# Reading an Amidase Surface, One Side Chain at a Time

Our target is N-acetylmuramoyl-L-alanine amidase from Alphaproteobacteria, an enzyme family that cuts the link between sugar and peptide in the bacterial cell wall. The sequence we work with may be one domain of the full protein.

Target sequence: MIERETTDTIVIHCADTPDDRDVDMATIKKWHVEERGWSDIGYHFVIRRNGLVEAGRDIKLSGAHARQVNGTSVGVCMVGKENFDPRQFESLRDTVQMLLKLYPDSKVIGHCDVEPKKPNCPGFDVSKWFNEAIPSIDRP

The binder is a nanobody, a single antibody domain that reaches its target mostly through three loops, CDR1 to CDR3.

Starting design: EVQLVESGGGQVETGGSLRLSCQASGSTFGIIQTAWFRQRPGKEREFVATISRRGSYTTYGSSVKGRFTISRDNAKSTVYLQMNSLKPEDTAVYYCYALVGFRESWGQGTQVTVSS

Here is the predicted structure of the unmutated complex.
């Protein structure tokens, strides 16, 4: 796996799993490694249905979550499909806020914003969410 | 680096209470989330409770909801687990967990034993 030289994007995904299914980082890693033959989980962070944030792929490494930007982005996966829990959104806010301290000028976008073949990922309007959750005055 | 040290474990009879503490030391900047996990004899490590960085939300595993309470004291860099109405099934090694600087940190664990 290759280290990123630069990071300019934070990409929000969903796991595309039923909203009532408890899925954790270890399960997604198993799918990516054992079923897809990847070297590691493709996402850098996983936010479970109960709001727990789990680390995935080492944050310094290129991901396997969005082909066009894997080499310049951090991938954050919201477990579920379209009806996320408020605890998940609070954890997402905290995760993105800390990522922006590491990568201050990064864009925060949804998977659908960079990969047209994924029109329903992550299942909410990331730009609208981001501007409401972390308005420009609260950004580093 | 962040070091997590659990304390407050021990033996207690069924129906009793214990309060676990997890003290964070070192570079605690960037703690995103803290949580408690446990590993019961012969079982995989399982989620017990978590508290958000701002304290806005707490979440509990179904087997402990209503009996356990997670809380935090940011001035002391400490997270607590108040365990009430303890059952023999709560016997486990309890681990403190933190996500810090986007790295996971685990304590070494504290044993809780609940006797019949």

Residues are numbered straight along each chain as shown, not by an antibody scheme. Everything here is computed, not measured: the structures are predictions, and each verdict on binding is drawn from how the predicted interface scores.

How does the starting design sit? It covers a strand of the target, roughly Phe45 to Ala55, and a neighboring helix running from about Arg87 to Leu102. From CDR1, Ile32 rests on the helix at Asp94 and Met98, while the side chain of Gln33 hydrogen-bonds to the strand's backbone at Gly51 and Val53. CDR2 brings Arg53, Arg54, Tyr57 and Thr59 to the more polar end of the helix. CDR3 lays Tyr97, Leu99 and Phe102 over the greasier ground. Each variant changes one residue of the best design so far, which I call the parent.

## Lysine in place of Leu99

Leu99 sits in CDR3 and rests against the target's Val53, a nonpolar strand residue. The replacement keeps a long side chain but ends it in a positive charge.

This variant is predicted to bind much more weakly, and the parent stays. The model finds no dependable placement for it, so there are no new contacts to read. A likely reason is that a charge is poorly matched to a nonpolar neighbor.

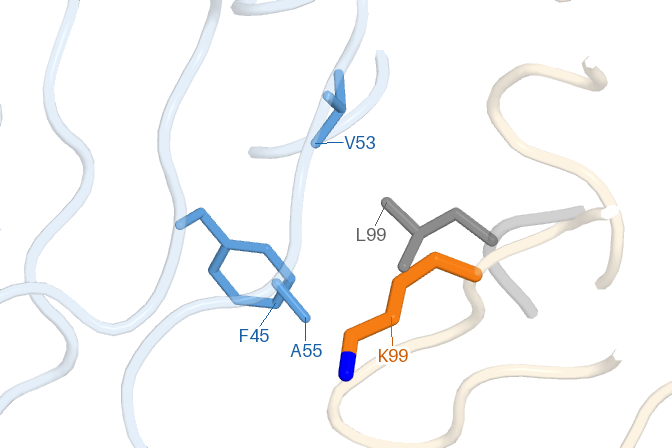
Lysine in place of the binder's Leu99, with the old side chain in gray, the new one in orange and the target's Phe45, Val53 and Ala55 in blue. Each close-up shows one of several predicted models, with close polar atoms joined by dashes; the text counts only contacts that most of the models share.

## Tyrosine in place of Phe102

Phe102, also in CDR3, nestles among the target's Phe45, Ile59 and Leu102, all nonpolar. Tyrosine keeps the ring and adds a hydroxyl.

The replacement is predicted to impair binding, and the parent is unchanged. The new ring still meets Phe45 and Ile59 but loses Leu102. Perhaps the polar hydroxyl is unwelcome in such oily company, where it finds no hydrogen-bonding partner.

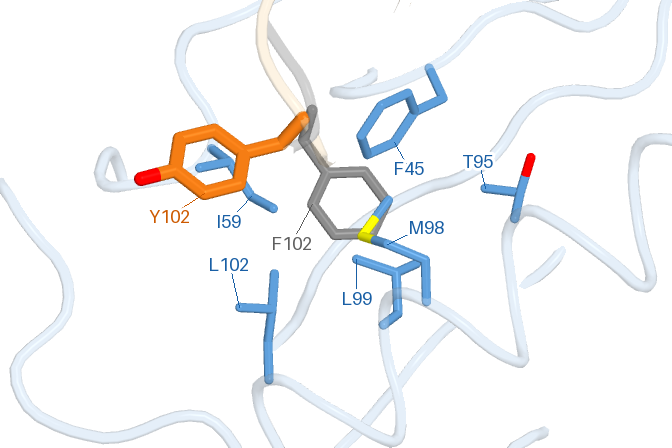
Tyrosine in place of the binder's Phe102, near the target's Phe45, Ile59, Thr95, Met98, Leu99 and Leu102.

## Leucine in place of Tyr97

Tyr97 is a CDR3 residue whose side chain hydrogen-bonds to the backbone of the target's Val53. Leucine is nonpolar, and its side chain cannot form hydrogen bonds.

Predicted affinity is much lower, so the parent holds. Again the model offers no trustworthy pose. The lost hydrogen bond is a reasonable suspect, though the missing aromatic ring could matter as well.

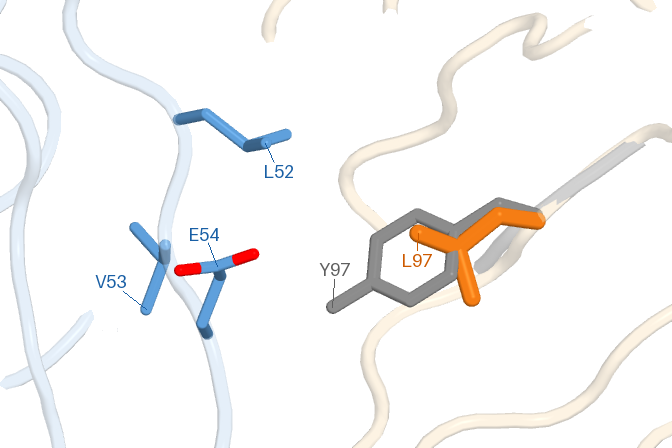
Leucine in place of the binder's Tyr97, laid onto the earlier design's pose, near the target's Leu52, Val53 and Glu54.

## Glutamate in place of Thr59

In CDR2, Thr59 does several small jobs: its side chain hydrogen-bonds to the backbone of the target's Asn50, and it also hydrogen-bonds to Arg87 and touches both residues. Glutamate is longer and negatively charged.

On paper, an acid beside Arg87 sounds attractive. Yet this variant is predicted to be strongly deleterious, and the parent remains. No reliable pose emerges. The bulkier side chain may not fit where threonine does, but without a pose that stays a guess.

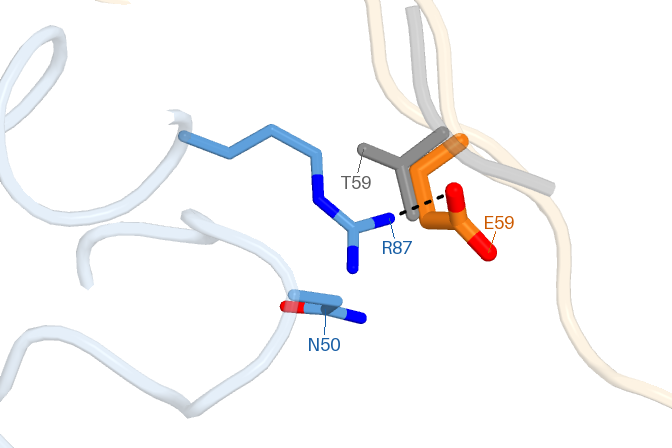
Glutamate in place of the binder's Thr59, near the target's Asn50 and Arg87.

## Asparagine in place of Arg53

Arg53, in CDR2, forms a salt bridge with the target's Asp94 and a hydrogen bond with Gln97, although the target's Arg93 places a like charge nearby. Asparagine is polar but shorter and uncharged.

The variant is predicted to bind more weakly, and we keep the parent. The new contacts cannot be read with confidence. The simplest inference is that asparagine cannot replace the salt bridge to Asp94.

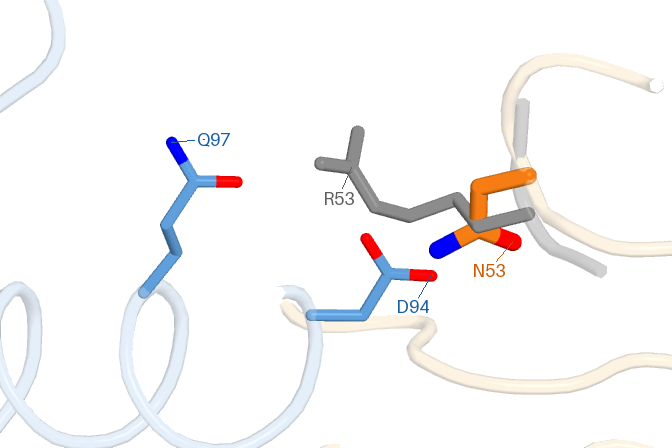
Asparagine in place of the binder's Arg53, near the target's Asp94 and Gln97.

## Tryptophan in place of Tyr57

Tyr57 lies in CDR2 against the target's Pro86, Arg87 and Glu90. Tryptophan is a larger aromatic that still carries a polar N-H group.

This replacement is predicted to improve binding, and it is carried forward into a new parent. Trp57 packs against Gly51 and Arg87 and hydrogen-bonds to Glu90. Nearby, the binder's Thr50 now meets Leu52, while Ile32 lets go of Asp94. The broader ring, with its added hydrogen bond, plausibly suits this mixed surface better.

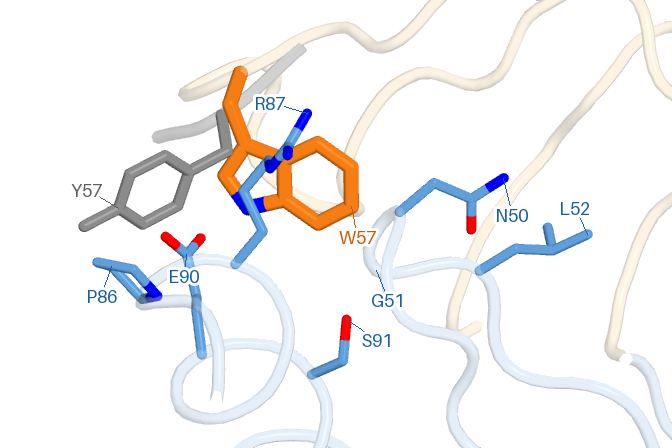
Tryptophan in place of the binder's Tyr57, near the target's Asn50, Gly51, Leu52, Pro86, Arg87, Glu90 and Ser91.

## Phenylalanine in place of Ser52

Ser52, in CDR2, makes only slight contact with the target's Glu90. Phenylalanine puts a large nonpolar ring there.

Predicted affinity is lower, and the parent stays, even though the new ring gains contact with Gly51, Arg87 and Glu90. Other contacts shift: Trp57 trades Gly51 for Pro86, Thr50 loses Leu52, and the binder's Leu99 loses Phe45. The added bulk may be crowding its neighbors, so that the newcomer's contacts come at their expense.

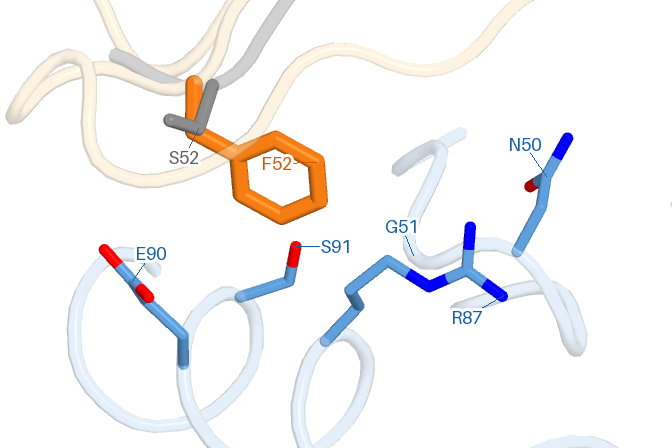
Phenylalanine in place of the binder's Ser52, near the target's Asn50, Gly51, Arg87, Glu90 and Ser91.

## Tyrosine in place of Arg54

In the current parent, Arg54 of CDR2 forms salt bridges with the target's Glu90 and Asp94, with Arg93 as a like-charged neighbor. Tyrosine is aromatic and carries no positive charge.

The variant is predicted to bind much more weakly, and the parent is kept. Its pose is too uncertain to interpret. Losing a positive charge that faces two acids is the likeliest explanation.

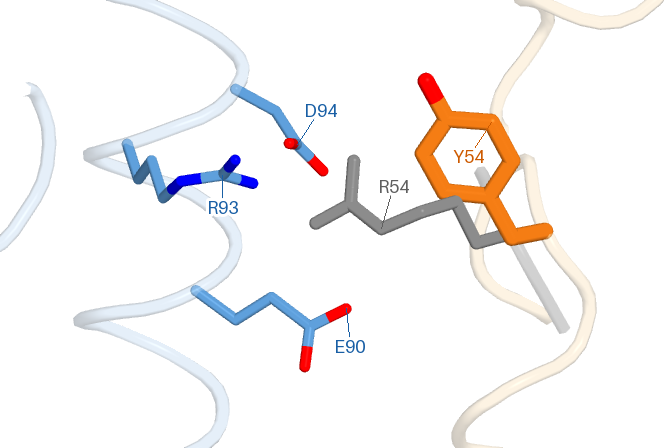
Tyrosine in place of the binder's Arg54, laid onto the earlier design's pose, near the target's Glu90, Arg93 and Asp94.

## Valine in place of Gly101

Gly101 is a CDR3 residue with no side chain to offer and no steady contact with the target. Valine adds a small, branched, nonpolar group.

It is predicted to be beneficial, and the design carrying Val101 becomes the parent. Val101 packs against the target's Leu99 and Leu102, and Ile32 picks up Phe45 and Thr95. There are losses too: Tyr97 gives up its hydrogen bond to Val53, and Phe102 gives up Phe45 and Ile59. New nonpolar contact with the helix probably helps, but the contacts alone do not show why the gains outweigh the losses.

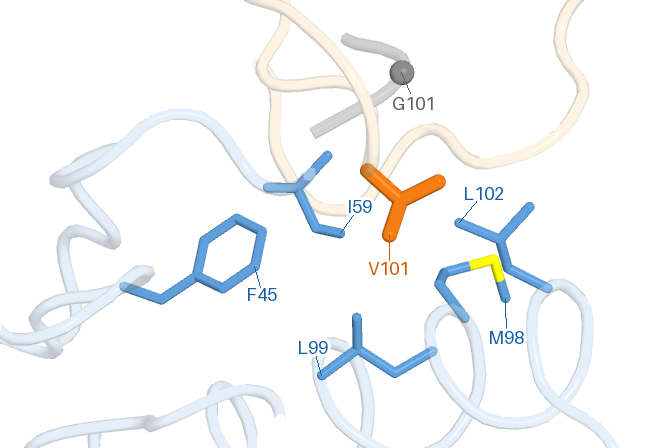
Valine in place of the binder's Gly101, near the target's Phe45, Ile59, Met98, Leu99 and Leu102.

## Tyrosine in place of Trp57

Now we return to position 57, with Val101 in place. Trp57 touches Gly51 and Arg87 and hydrogen-bonds to Glu90; the replacement restores the starting tyrosine.

It is predicted to be strongly deleterious, so tryptophan stays in the parent. Tyr57 returns to Pro86, Arg87 and Glu90, without the hydrogen bond. Tyr97 regains its bond to the backbone of Val53, and the backbone of Arg53 bonds to Asp94, but Thr50 loses Leu52 and Val101 loses the target's Leu99. As before, the larger aromatic appears to suit this spot better.

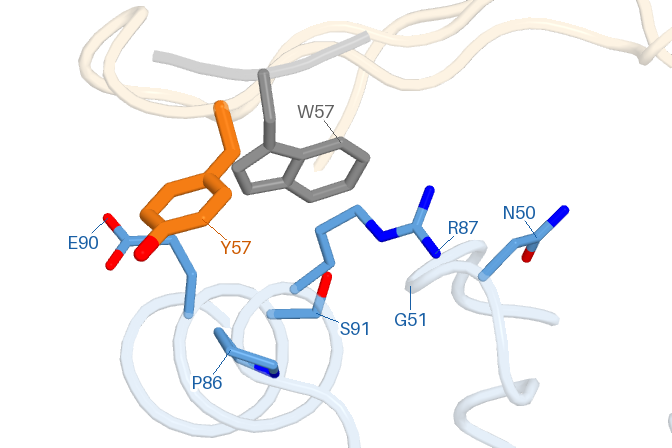
Tyrosine in place of the binder's Trp57, near the target's Asn50, Gly51, Pro86, Arg87, Glu90 and Ser91.

## Alanine in place of Leu99

Back to CDR3, where the binder's Leu99 now touches the target's Phe45, Val53 and Ala55. Alanine is still nonpolar but much smaller.

Predicted affinity is much higher, and the variant becomes the parent. Ala99 itself keeps only Val53. Around it, though, Phe37 gains Leu52 and Tyr97 hydrogen-bonds to the backbone of Ala55, while Val101 loses the target's Leu102. One inference is that a smaller side chain lets its neighbors settle closer to the strand.

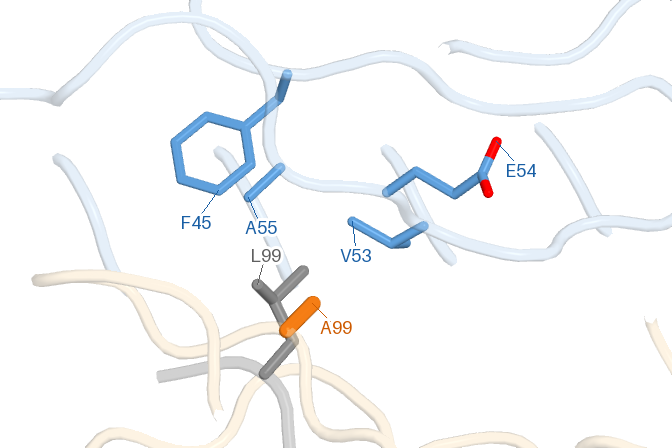
Alanine in place of the binder's Leu99, near the target's Phe45, Val53, Glu54 and Ala55.

## Serine in place of Phe29

Phe29, in CDR1, packs against Lys101 in the starting design but only grazes the target's Met98 in the current parent. Serine is small and polar.

The replacement is predicted to be neutral, and the parent is retained. Ser29 also just grazes Met98. Elsewhere, Tyr97 gains a hydrogen bond to the backbone of Val53, and Gln33 loses one to Ser91. A side chain with so little contact has little to lose.

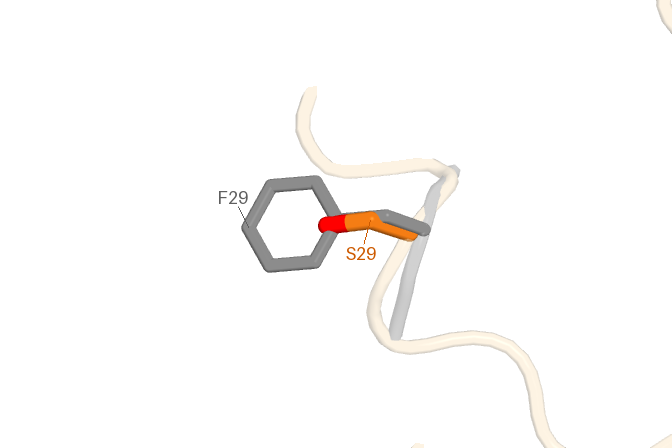
Serine in place of the binder's Phe29, with no target residue close enough to be drawn.

## Asparagine in place of Tyr97

Tyr97 now hydrogen-bonds through its side chain to the backbone of the target's Ala55. Asparagine can also form hydrogen bonds, but it is shorter and has no ring.

The variant is predicted to bind much more weakly, leaving the parent in place. Asn97 makes no steady contact with the target, and Phe37 loses Leu52. Polarity alone, it seems, is not enough here; the side chain probably also needs tyrosine's size.

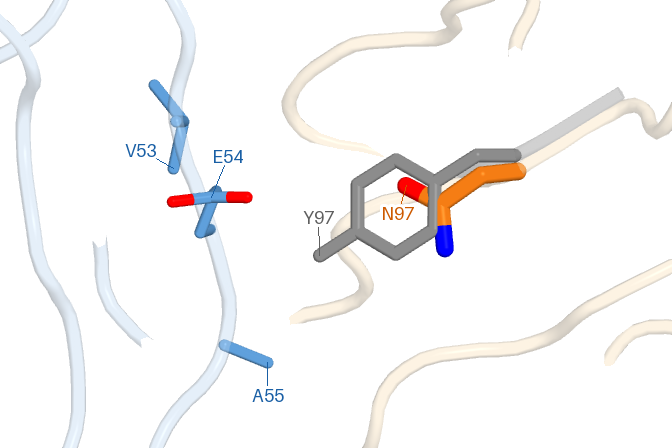
Asparagine in place of the binder's Tyr97, near the target's Val53, Glu54 and Ala55.

## Valine in place of Ile32

Ile32, in CDR1, spans both parts of the site, touching the target's Phe45, Val53, Asp94, Thr95 and Met98. Valine has the same character but is one carbon smaller.

For so modest a change, the verdict is severe: binding is predicted to be much weaker, and the parent stands. Val32 keeps every one of those contacts except Phe45, which Val101 picks up instead. Lost reach may contribute, but the contacts do not account for the size of the effect.

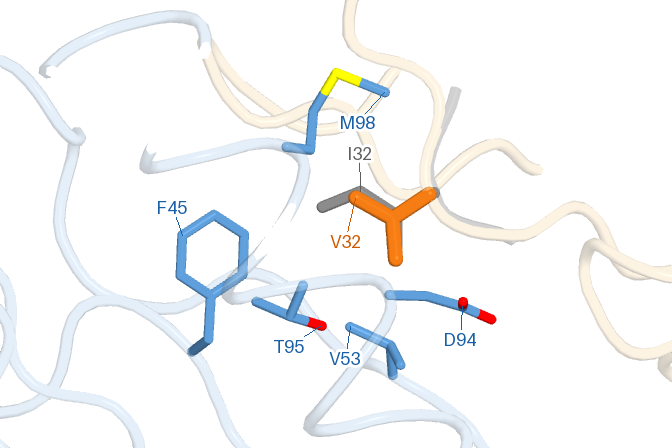
Valine in place of the binder's Ile32, near the target's Phe45, Val53, Asp94, Thr95 and Met98.

## Asparagine in place of Ile32

At the same position, with the same five target contacts at stake, the replacement is now polar.

It too is predicted to impair binding badly, and the parent is unchanged. Asn32 only brushes Met98. Ala99 gains Glu54 and Ala55, while Val101 loses the target's Leu99. A polar side chain is likely a poor substitute for isoleucine's nonpolar contact here.

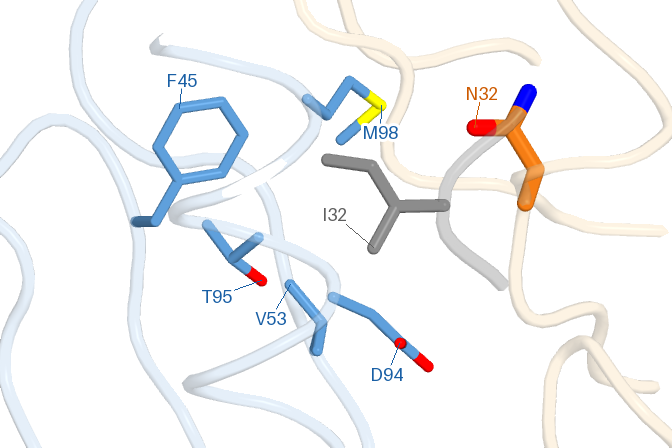
Asparagine in place of the binder's Ile32, near the target's Phe45, Val53, Asp94, Thr95 and Met98.

## The best design

The overall best is the starting design with three replacements: tryptophan in place of Tyr57, valine in place of Gly101 and alanine in place of Leu99. It is predicted to bind much more tightly than the start, with a confidently modelled interface.

Final design: EVQLVESGGGQVETGGSLRLSCQASGSTFGIIQTAWFRQRPGKEREFVATISRRGSWTTYGSSVKGRFTISRDNAKSTVYLQMNSLKPEDTAVYYCYAAVVFRESWGQGTQVTVSS

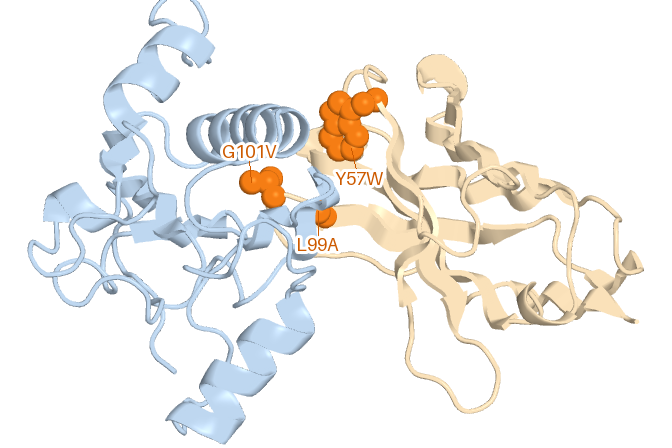
The whole final complex, with the target in pale blue, the binder in pale orange and the side chains that differ from the start as orange spheres.

## What this target wants from a binder

Across the strand and the greasy face of the helix, the predictions favor nonpolar side chains of carefully chosen size. Position 32 wants isoleucine; both a smaller nonpolar residue and a polar one fare much worse. Position 99 favors small and nonpolar: alanine beats leucine, and lysine does badly. Valine at 101 is favored over glycine, and phenylalanine at 102 over tyrosine.

Position 97 favors tyrosine over both leucine and asparagine, consistent with a side chain that has both size and a polar end to meet the strand's backbone. That hydrogen bond comes and goes among the better models, however, so it is not the whole story.

Toward the polar end of the helix, the predictions favor arginine at 53 and 54, near Asp94 and Glu90, and tryptophan at 57, which beats tyrosine in two different parents. Threonine at 59 is preferred to glutamate, despite Arg87 close by. Gln33 holds hydrogen bonds to the strand throughout the final model, but no replacement tests it.

What should be avoided? The predictions speak against charge at 99, added bulk at 52, and the loss of positive charge at 53 or 54. Position 29 looks tolerant, at least of serine. One habit is worth keeping: judge a replacement by what its neighbors do as well as by its own contacts. Phenylalanine at 52 gains contacts and is predicted to bind more weakly; alanine at 99 gives some up and is predicted to bind much more tightly.